# Fitting a helical minibinder to a DUF4258 protein

An arginine juts from a helix of the target, within reach of neighbouring aspartates on the binder. It marks a highly charged site on the DUF4258 domain-containing protein from Candidatus Daviesbacteria, paired here with an 80-residue minibinder. All structures and effects below come from a structure prediction model, and real binding may differ.

Target sequence: MKIVFTDHLLTRLKQRKISRNIVKEIFNQSLENYWDNLRNRHIVIGEVLYQGKYRKVMVAYDIIEKRIEAVTIHPITETEIKHRLQSGRWNYEKSKRKES

Starting binder: NPYAGLTDEEVDEMIEDLTEQLFDLVDAREDPDRAKALRRQLEAIAEEPGRPPLAEIARHRAEFFAEQIAMVEAERRALQ

A model of the two together, with the target as the first chain:
């Protein structure tokens, strides 16, 4: 599925001096996947070099007409992920999990 | 304690609003004094004793933005 970027995200990537390839790498990893019930968006999480530090990083995205539209990117902690799940704000989503 | 009468959802929204404002300032490389003031508000939420998961999230975000503000200040100094 093709990945496209919103103008907002492209602006943020430029300001932060990070490559669009970091977003593609996060999708390639697809380590964790969630649905955000508050913002009605998919969440994908990978571990990447983010501004010189290796971090867990989330990308929020939509699926529009069989394309992935990446909307936001920022680091995230395990504490926040657990809180989002425990509060019911995020649901576990297995749509990108590799079969073994 | 200005947070004692707020719901967990209201405090979570405050953290989100502060985070968005902090990203706006830091990403634009603007107004590090304003960014420091916003970071101190995250620290105040982190010190609130009734909400351990939200306090820890606010603390981690305050730490992240402290690093970001230091980077902005270093870059601004290099341009002088």
């Amino acid at each position: 599925m093709k990945i496209v970027f919103t103008d907002h995200l492209l602006t943020r990537l430029k300001q932060r001096k990070i490559s669009r390839n970091i977003v593609k790498e996060i999708f390639n990893q697809s380590l964790e996947n969630y649905w955000d019930n508050l913002r009605n968006r998919h969440i994908v999480i990978g571990e990447v070099l983010y501004q010189g530090k290796y971090r867990k990083v989330m990308v929020a995205y939509d699926i529009i007409e069989k394309r992935i539209e990446a909307v936001t990117i920022h680091p995230i902690t395990e504490t926040e992920i657990k809180h989002r799940l425990q509060s019911g704000r995020w649901n576990y989503e297995k749509s990108k999990r590799k079969e073994s | 304690n200005p947070y004692a009468g707020l719901t967990d959802e209201e405090v979570d929204e405050m953290i989100e609003d502060l985070t968005e404002q902090l990203f706006d300032l830091v990403d634009a490389r603007e107004d590090p004094d304003r960014a420091k003031a916003l970071r101190r508000q995250l620290e105040a939420i982190a010190e609130e004793p009734g909400r351990p998961p939200l306090a820890e999230i606010a603390r981690h975000r305050a730490e992240f933005f402290a690093e970001q503000i230091a980077m902005v200040e270093a870059e601004r100094r290099a341009l002088q």

That arginine is target Arg12. The binder's first helix faces it, along with target Arg16, Arg39, Arg84 and Arg89. The binder's third helix runs from target His83 and Glu80 toward target Tyr50 and Arg55.

## The third helix beside target His83 and Glu80

Problem: Binder Pro53, early in the third helix, rests against target His83. What does P53N do?

Solution: P53N is predicted to be beneficial and is carried forward. Asparagine gives up the packing and only grazes target Thr79, His83 and Gln86, so its own contacts do not explain the gain. Elsewhere, binder Glu16 no longer sits close to target Glu80, which may ease some repulsion.

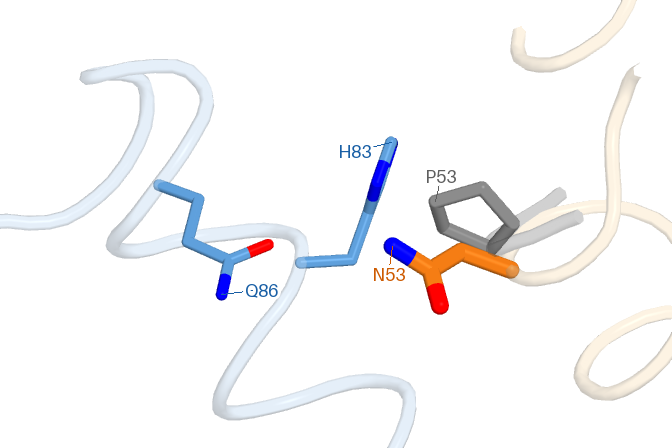
P53N near target His83 and Gln86, with the old side chain gray, the new one orange and target residues blue. These views use one predicted model apiece and draw its polar contacts as dashes; the text goes by what most predictions agree on, which may be fewer bonds.

Problem: Binder Arg61 forms a salt bridge with target Glu80 but lies near the like charge of target Arg84. How does R61P fare?

Solution: Computed binding goes down sharply with R61P, and the candidate cannot be placed reliably on the target. Proline lacks the backbone amide hydrogen that a helix uses for hydrogen bonding, so it probably distorts the third helix as well as removing the salt bridge.

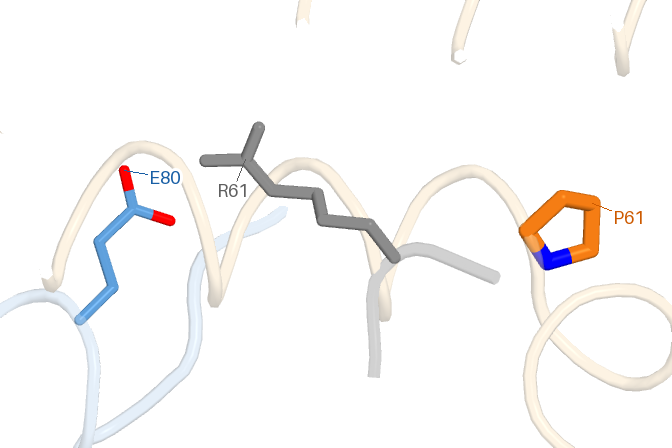
R61P laid onto the earlier design's pose, beside target Glu80.

## The first helix and its adjoining loop

Problem: Binder Asp24 pairs with target Arg12. What follows from D24A?

Solution: D24A is predicted to be very harmful. Alanine has no charge to offer and hardly reaches the arginine. The distant salt bridge between binder Glu75 and target Lys17 also disappears, so the cost may not be purely local.

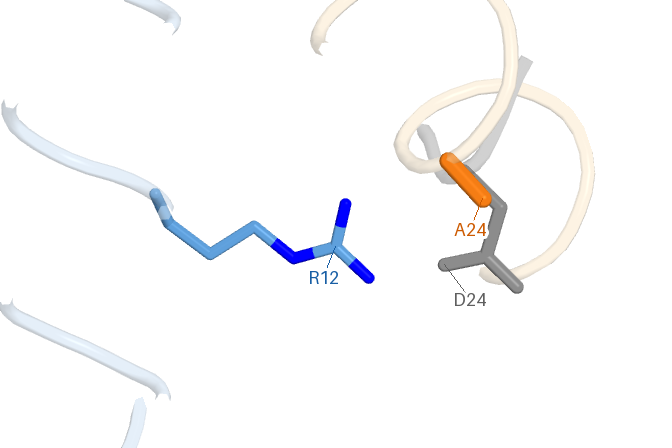
D24A beside target Arg12.

Problem: In the loop, binder Arg29 hydrogen bonds to the backbone of target Gln15, close to the positive charge of target Lys17. What is the effect of R29G?

Solution: R29G is predicted to be deleterious. Glycine escapes the like charge but keeps no lasting contact with the target. The lost hydrogen bond, or a floppier loop, may outweigh any relief from repulsion.

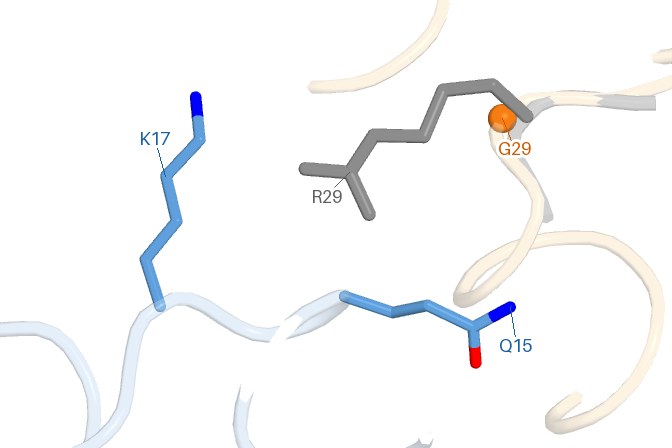
R29G with target Gln15 and Lys17.

## Packing and charge across both contact helices

Problem: One candidate combines Y3F, near the binder's amino terminus, with R61Y, opposite target Glu80. How does it compare with the best design so far?

Solution: With Y3F and R61Y, computed binding goes up, and both mutations are kept. Binder Tyr61 lies against target Glu80 and hydrogen bonds to it, replacing the salt bridge without putting a positive charge near target Arg84. Binder Phe64 loses contact with target Tyr50. Neither residue at binder position 3 steadily touches the target, making R61Y the likelier cause, though no candidate isolates it.

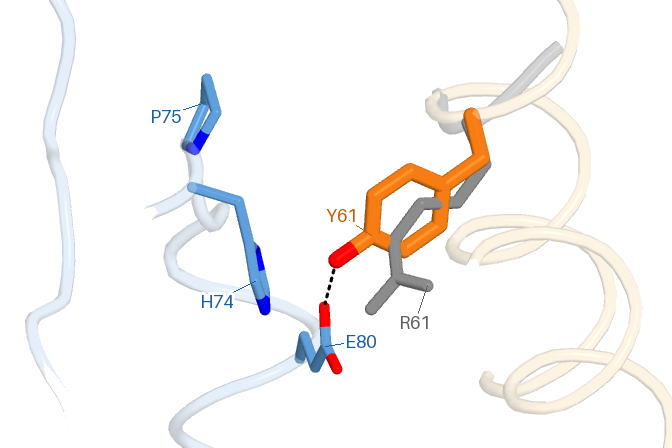
R61Y among target His74, Pro75 and Glu80.

Problem: The binder now carries Phe3, Asn53 and Tyr61. What does D24A do in this setting?

Solution: This time D24A is predicted to be neutral, and binder Asp24 stays. The salt bridge to target Arg12 is lost again, but binder Phe64 regains target Tyr50 and binder Glu75 suffers no loss. These differences may account for the milder result: a mutation's effect can depend on the surrounding design.

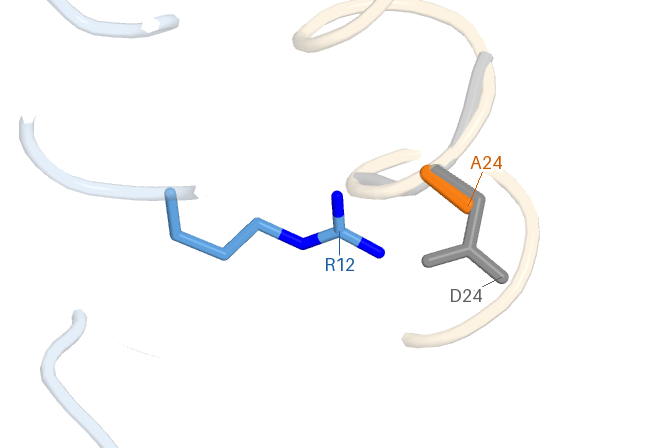
D24A and target Arg12 in close-up.

Problem: Binder Leu54 leans on target His83. What happens with L54S?

Solution: L54S is predicted to be strongly deleterious. The small, polar serine leaves the histidine and merely brushes target Arg39, and the binder shifts. Salt bridges from binder Asp12 to target Arg84 and from binder Asp27 to target Arg12 break, as does the hydrogen bond from binder Arg29, although binder Glu16 gains a bridge to target Arg84. Leucine's nonpolar bulk seems to help hold the interface in register.

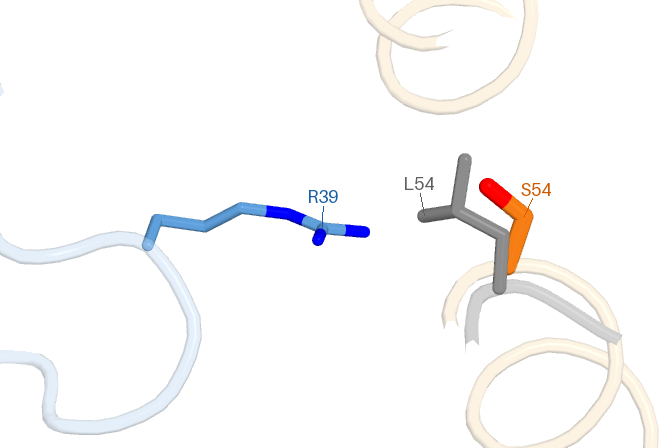
L54S near target Arg39, with the old binder laid onto the new pose.

Problem: Binder Phe23 lies against target Arg16 and His74, while binder Asp24 meets target Arg12. What comes of F23E with D24E?

Solution: Together, F23E and D24E send computed binding steeply down, leaving no dependable pose. Extra negative charge near arginines apparently cannot replace the broad packing surface of an aromatic ring, although the longer side chain at binder position 24 may share the blame.

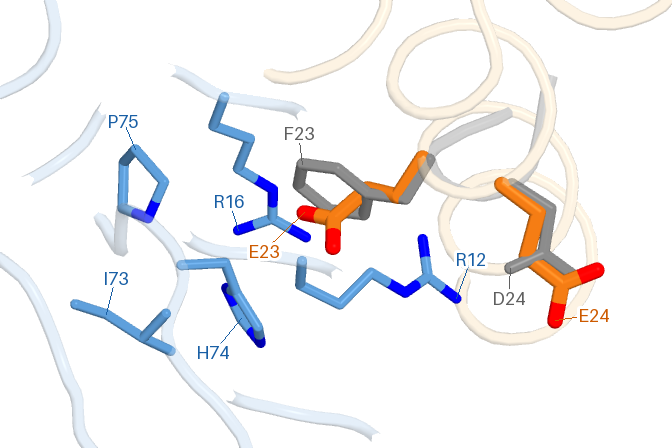
F23E and D24E laid onto the earlier design's pose, with target Arg12, Arg16, Ile73, His74 and Pro75.

Problem: Binder Asn53 now lightly touches target Thr79 and Gln86. How does N53V fare?

Solution: N53V is predicted to be helpful and joins the best design so far. Valine settles against target His83, and binder Phe64 recovers its contact with target Tyr50. Proline also packed against this histidine yet did worse than asparagine, so valine may supply the nonpolar contact without proline's backbone constraints.

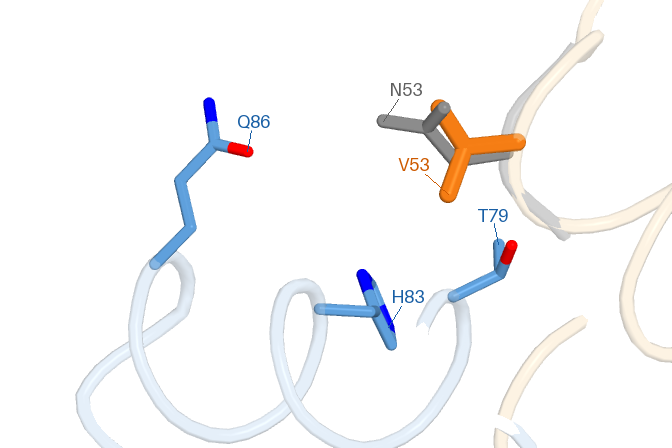
N53V with target Thr79, His83 and Gln86.

## The target's arginines and the residues facing them

Problem: Binder Asp27 nestles among target Arg12, Gln15 and Arg16, forming salt bridges with the arginines. What does D27W do?

Solution: D27W is predicted to be very harmful. Tryptophan still presses against the arginines and reaches target Ile73, but the salt bridges and the contact with target Gln15 are gone. Binder Arg29 is no longer close to target Lys17, yet neither this nor the new packing appears to replace the charge pairing.

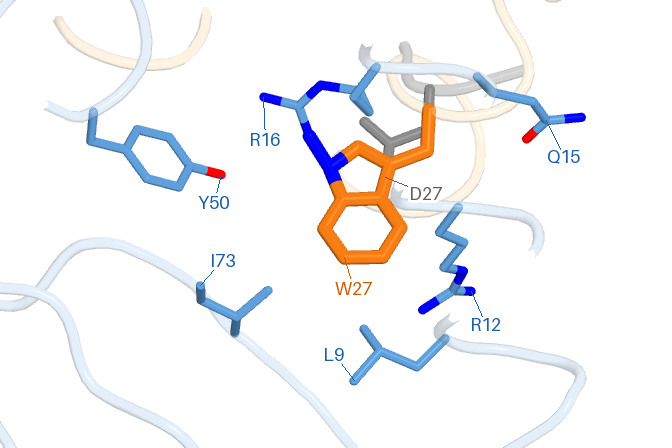
D27W among target Leu9, Arg12, Gln15, Arg16, Tyr50 and Ile73.

Problem: Binder Glu20 forms a salt bridge with target Arg39. What is the effect of E20Q?

Solution: E20Q is predicted to be harmless, but offers no gain and is not kept. The uncharged glutamine makes no steady target contact. Binder Glu16 also pairs with target Arg39, which may make this bridge dispensable.

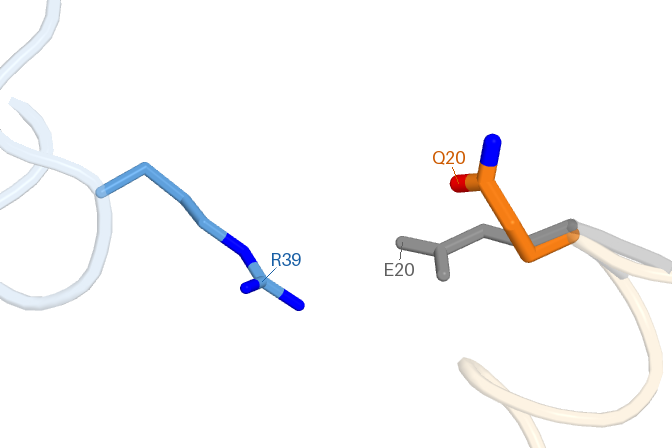
E20Q beside target Arg39.

Problem: D27E lengthens the binder's acidic side chain opposite target Arg12 and Arg16 by one carbon. How does computed binding respond?

Solution: It goes down a long way with D27E. Glutamate keeps the salt bridges and still packs against target Arg12, but loses the close fit with target Gln15 and Arg16. Charge alone seems insufficient here, and the shorter aspartate probably suits the space better.

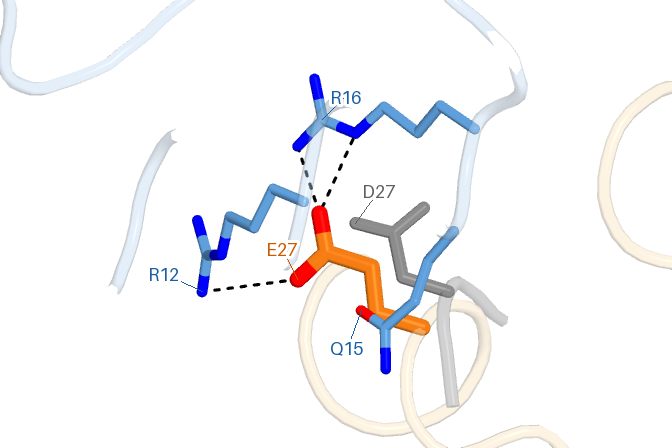
D27E with target Arg12, Gln15 and Arg16.

Problem: Binder Glu16 bridges target Arg39 and Arg89, while binder Met71, on the third helix, skims target Gln51. What follows from E16T with M71Q?

Solution: E16T with M71Q is predicted to be strongly deleterious. Threonine trades the salt bridges for a hydrogen bond to target Arg89, and binder Gln71 finds no stable partner. The lost charge is the more plausible cause, but the mutations are not tested separately.

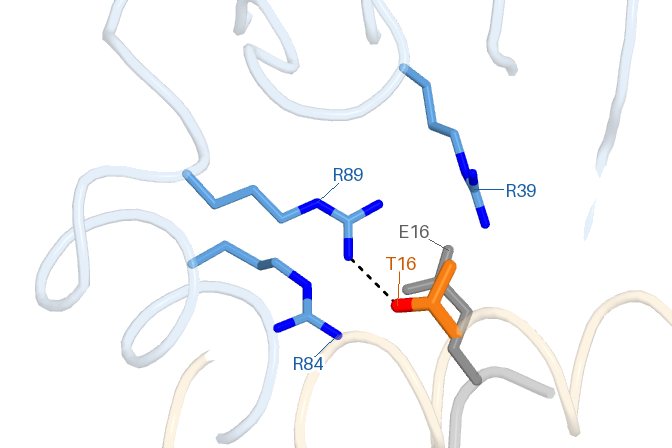
E16T near target Arg39, Arg84 and Arg89.

Problem: F23D puts an acid opposite target Arg16 and His74, and M71R puts a base near target Gln51. How does this candidate fare?

Solution: Computed binding goes far down with F23D and M71R, and no trustworthy arrangement of the complex emerges. Both candidates that swap binder Phe23 for an acid end this way. That suggests the ring matters, though each carries another mutation.

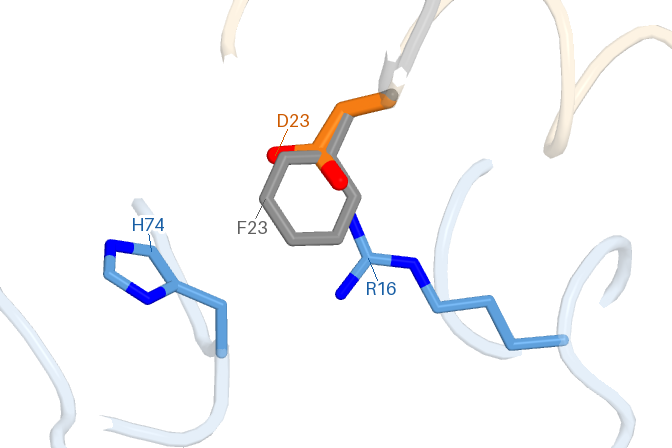
F23D laid onto the earlier design's pose, beside target Arg16 and His74.

Problem: D27A trims binder Asp27 to a methyl side chain. What is the result?

Solution: D27A is predicted to be highly harmful. Alanine touches target Arg12 and makes a backbone hydrogen bond with target Gln15, but the salt bridges vanish, and binder Phe64 comes away from target Arg55. Taken with tryptophan and glutamate, this suggests the position needs both aspartate's charge and its size.

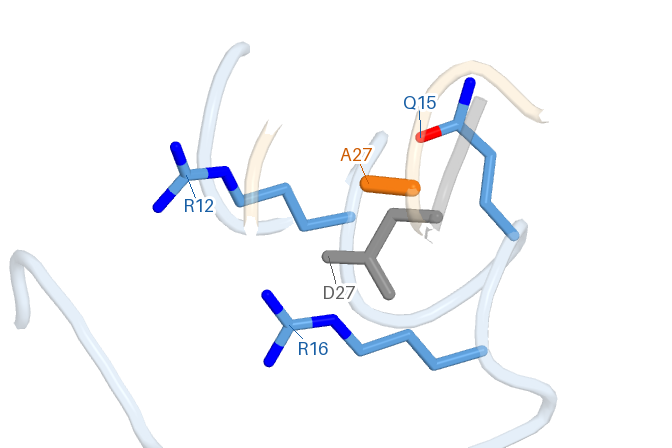
D27A among target Arg12, Gln15 and Arg16.

Problem: On the third helix, binder Glu67 pairs with target Arg55. What does E67R do?

Solution: E67R is predicted to be deleterious. The new arginine holds no steady contact, probably because target Lys53 and Arg55 make this patch positive. Nearby, binder Phe64 also loses its packing against target Tyr50 and Arg55.

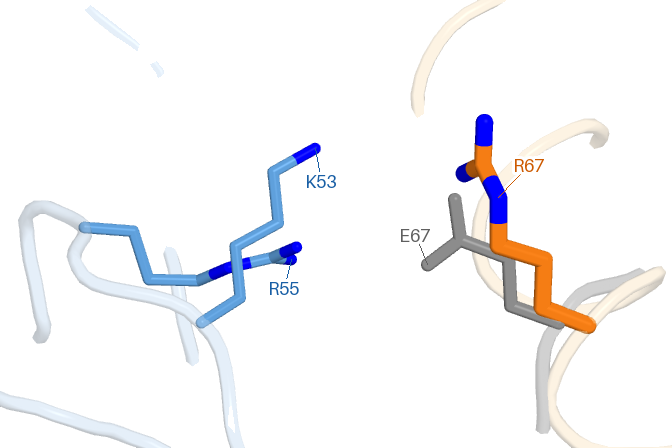
E67R near target Lys53 and Arg55.

## The whole interface

The best design overall carries Y3F, P53V (by way of asparagine) and R61Y, and its computed binding is far better than that of the starting binder.

Final binder: NPFAGLTDEEVDEMIEDLTEQLFDLVDAREDPDRAKALRRQLEAIAEEPGRPVLAEIARHYAEFFAEQIAMVEAERRALQ

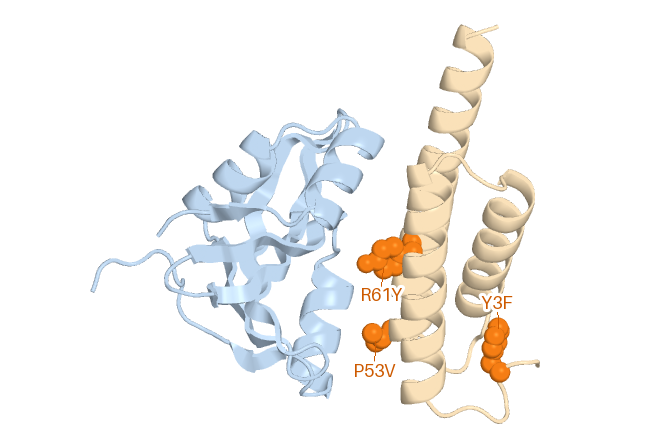
The final complex, with the target pale blue, the binder pale orange and side chains that differ from the start as orange spheres.

On the binder's first helix, the predictions favor acids facing the target's arginines, with an aromatic ring among them. The clearest preference is for aspartate at binder position 27, against target Arg12 and Arg16. Binder Phe23 and Glu16 also appear important, on the evidence of paired mutations. Binder Asp24 matters in one setting but not another, and binder Glu20 can give up its charge. In the loop, binder Arg29 is preferred to glycine.

On the binder's third helix, the predictions favor nonpolar Val53 and Leu54 against target His83, probably binder Tyr61 against target Glu80, and acidic binder Glu67 opposite target Arg55. They argue against proline in the middle of this helix, a small polar residue at binder position 54, a positive charge at 67, an acid in place of the ring at 23, and even a slightly longer acid at 27.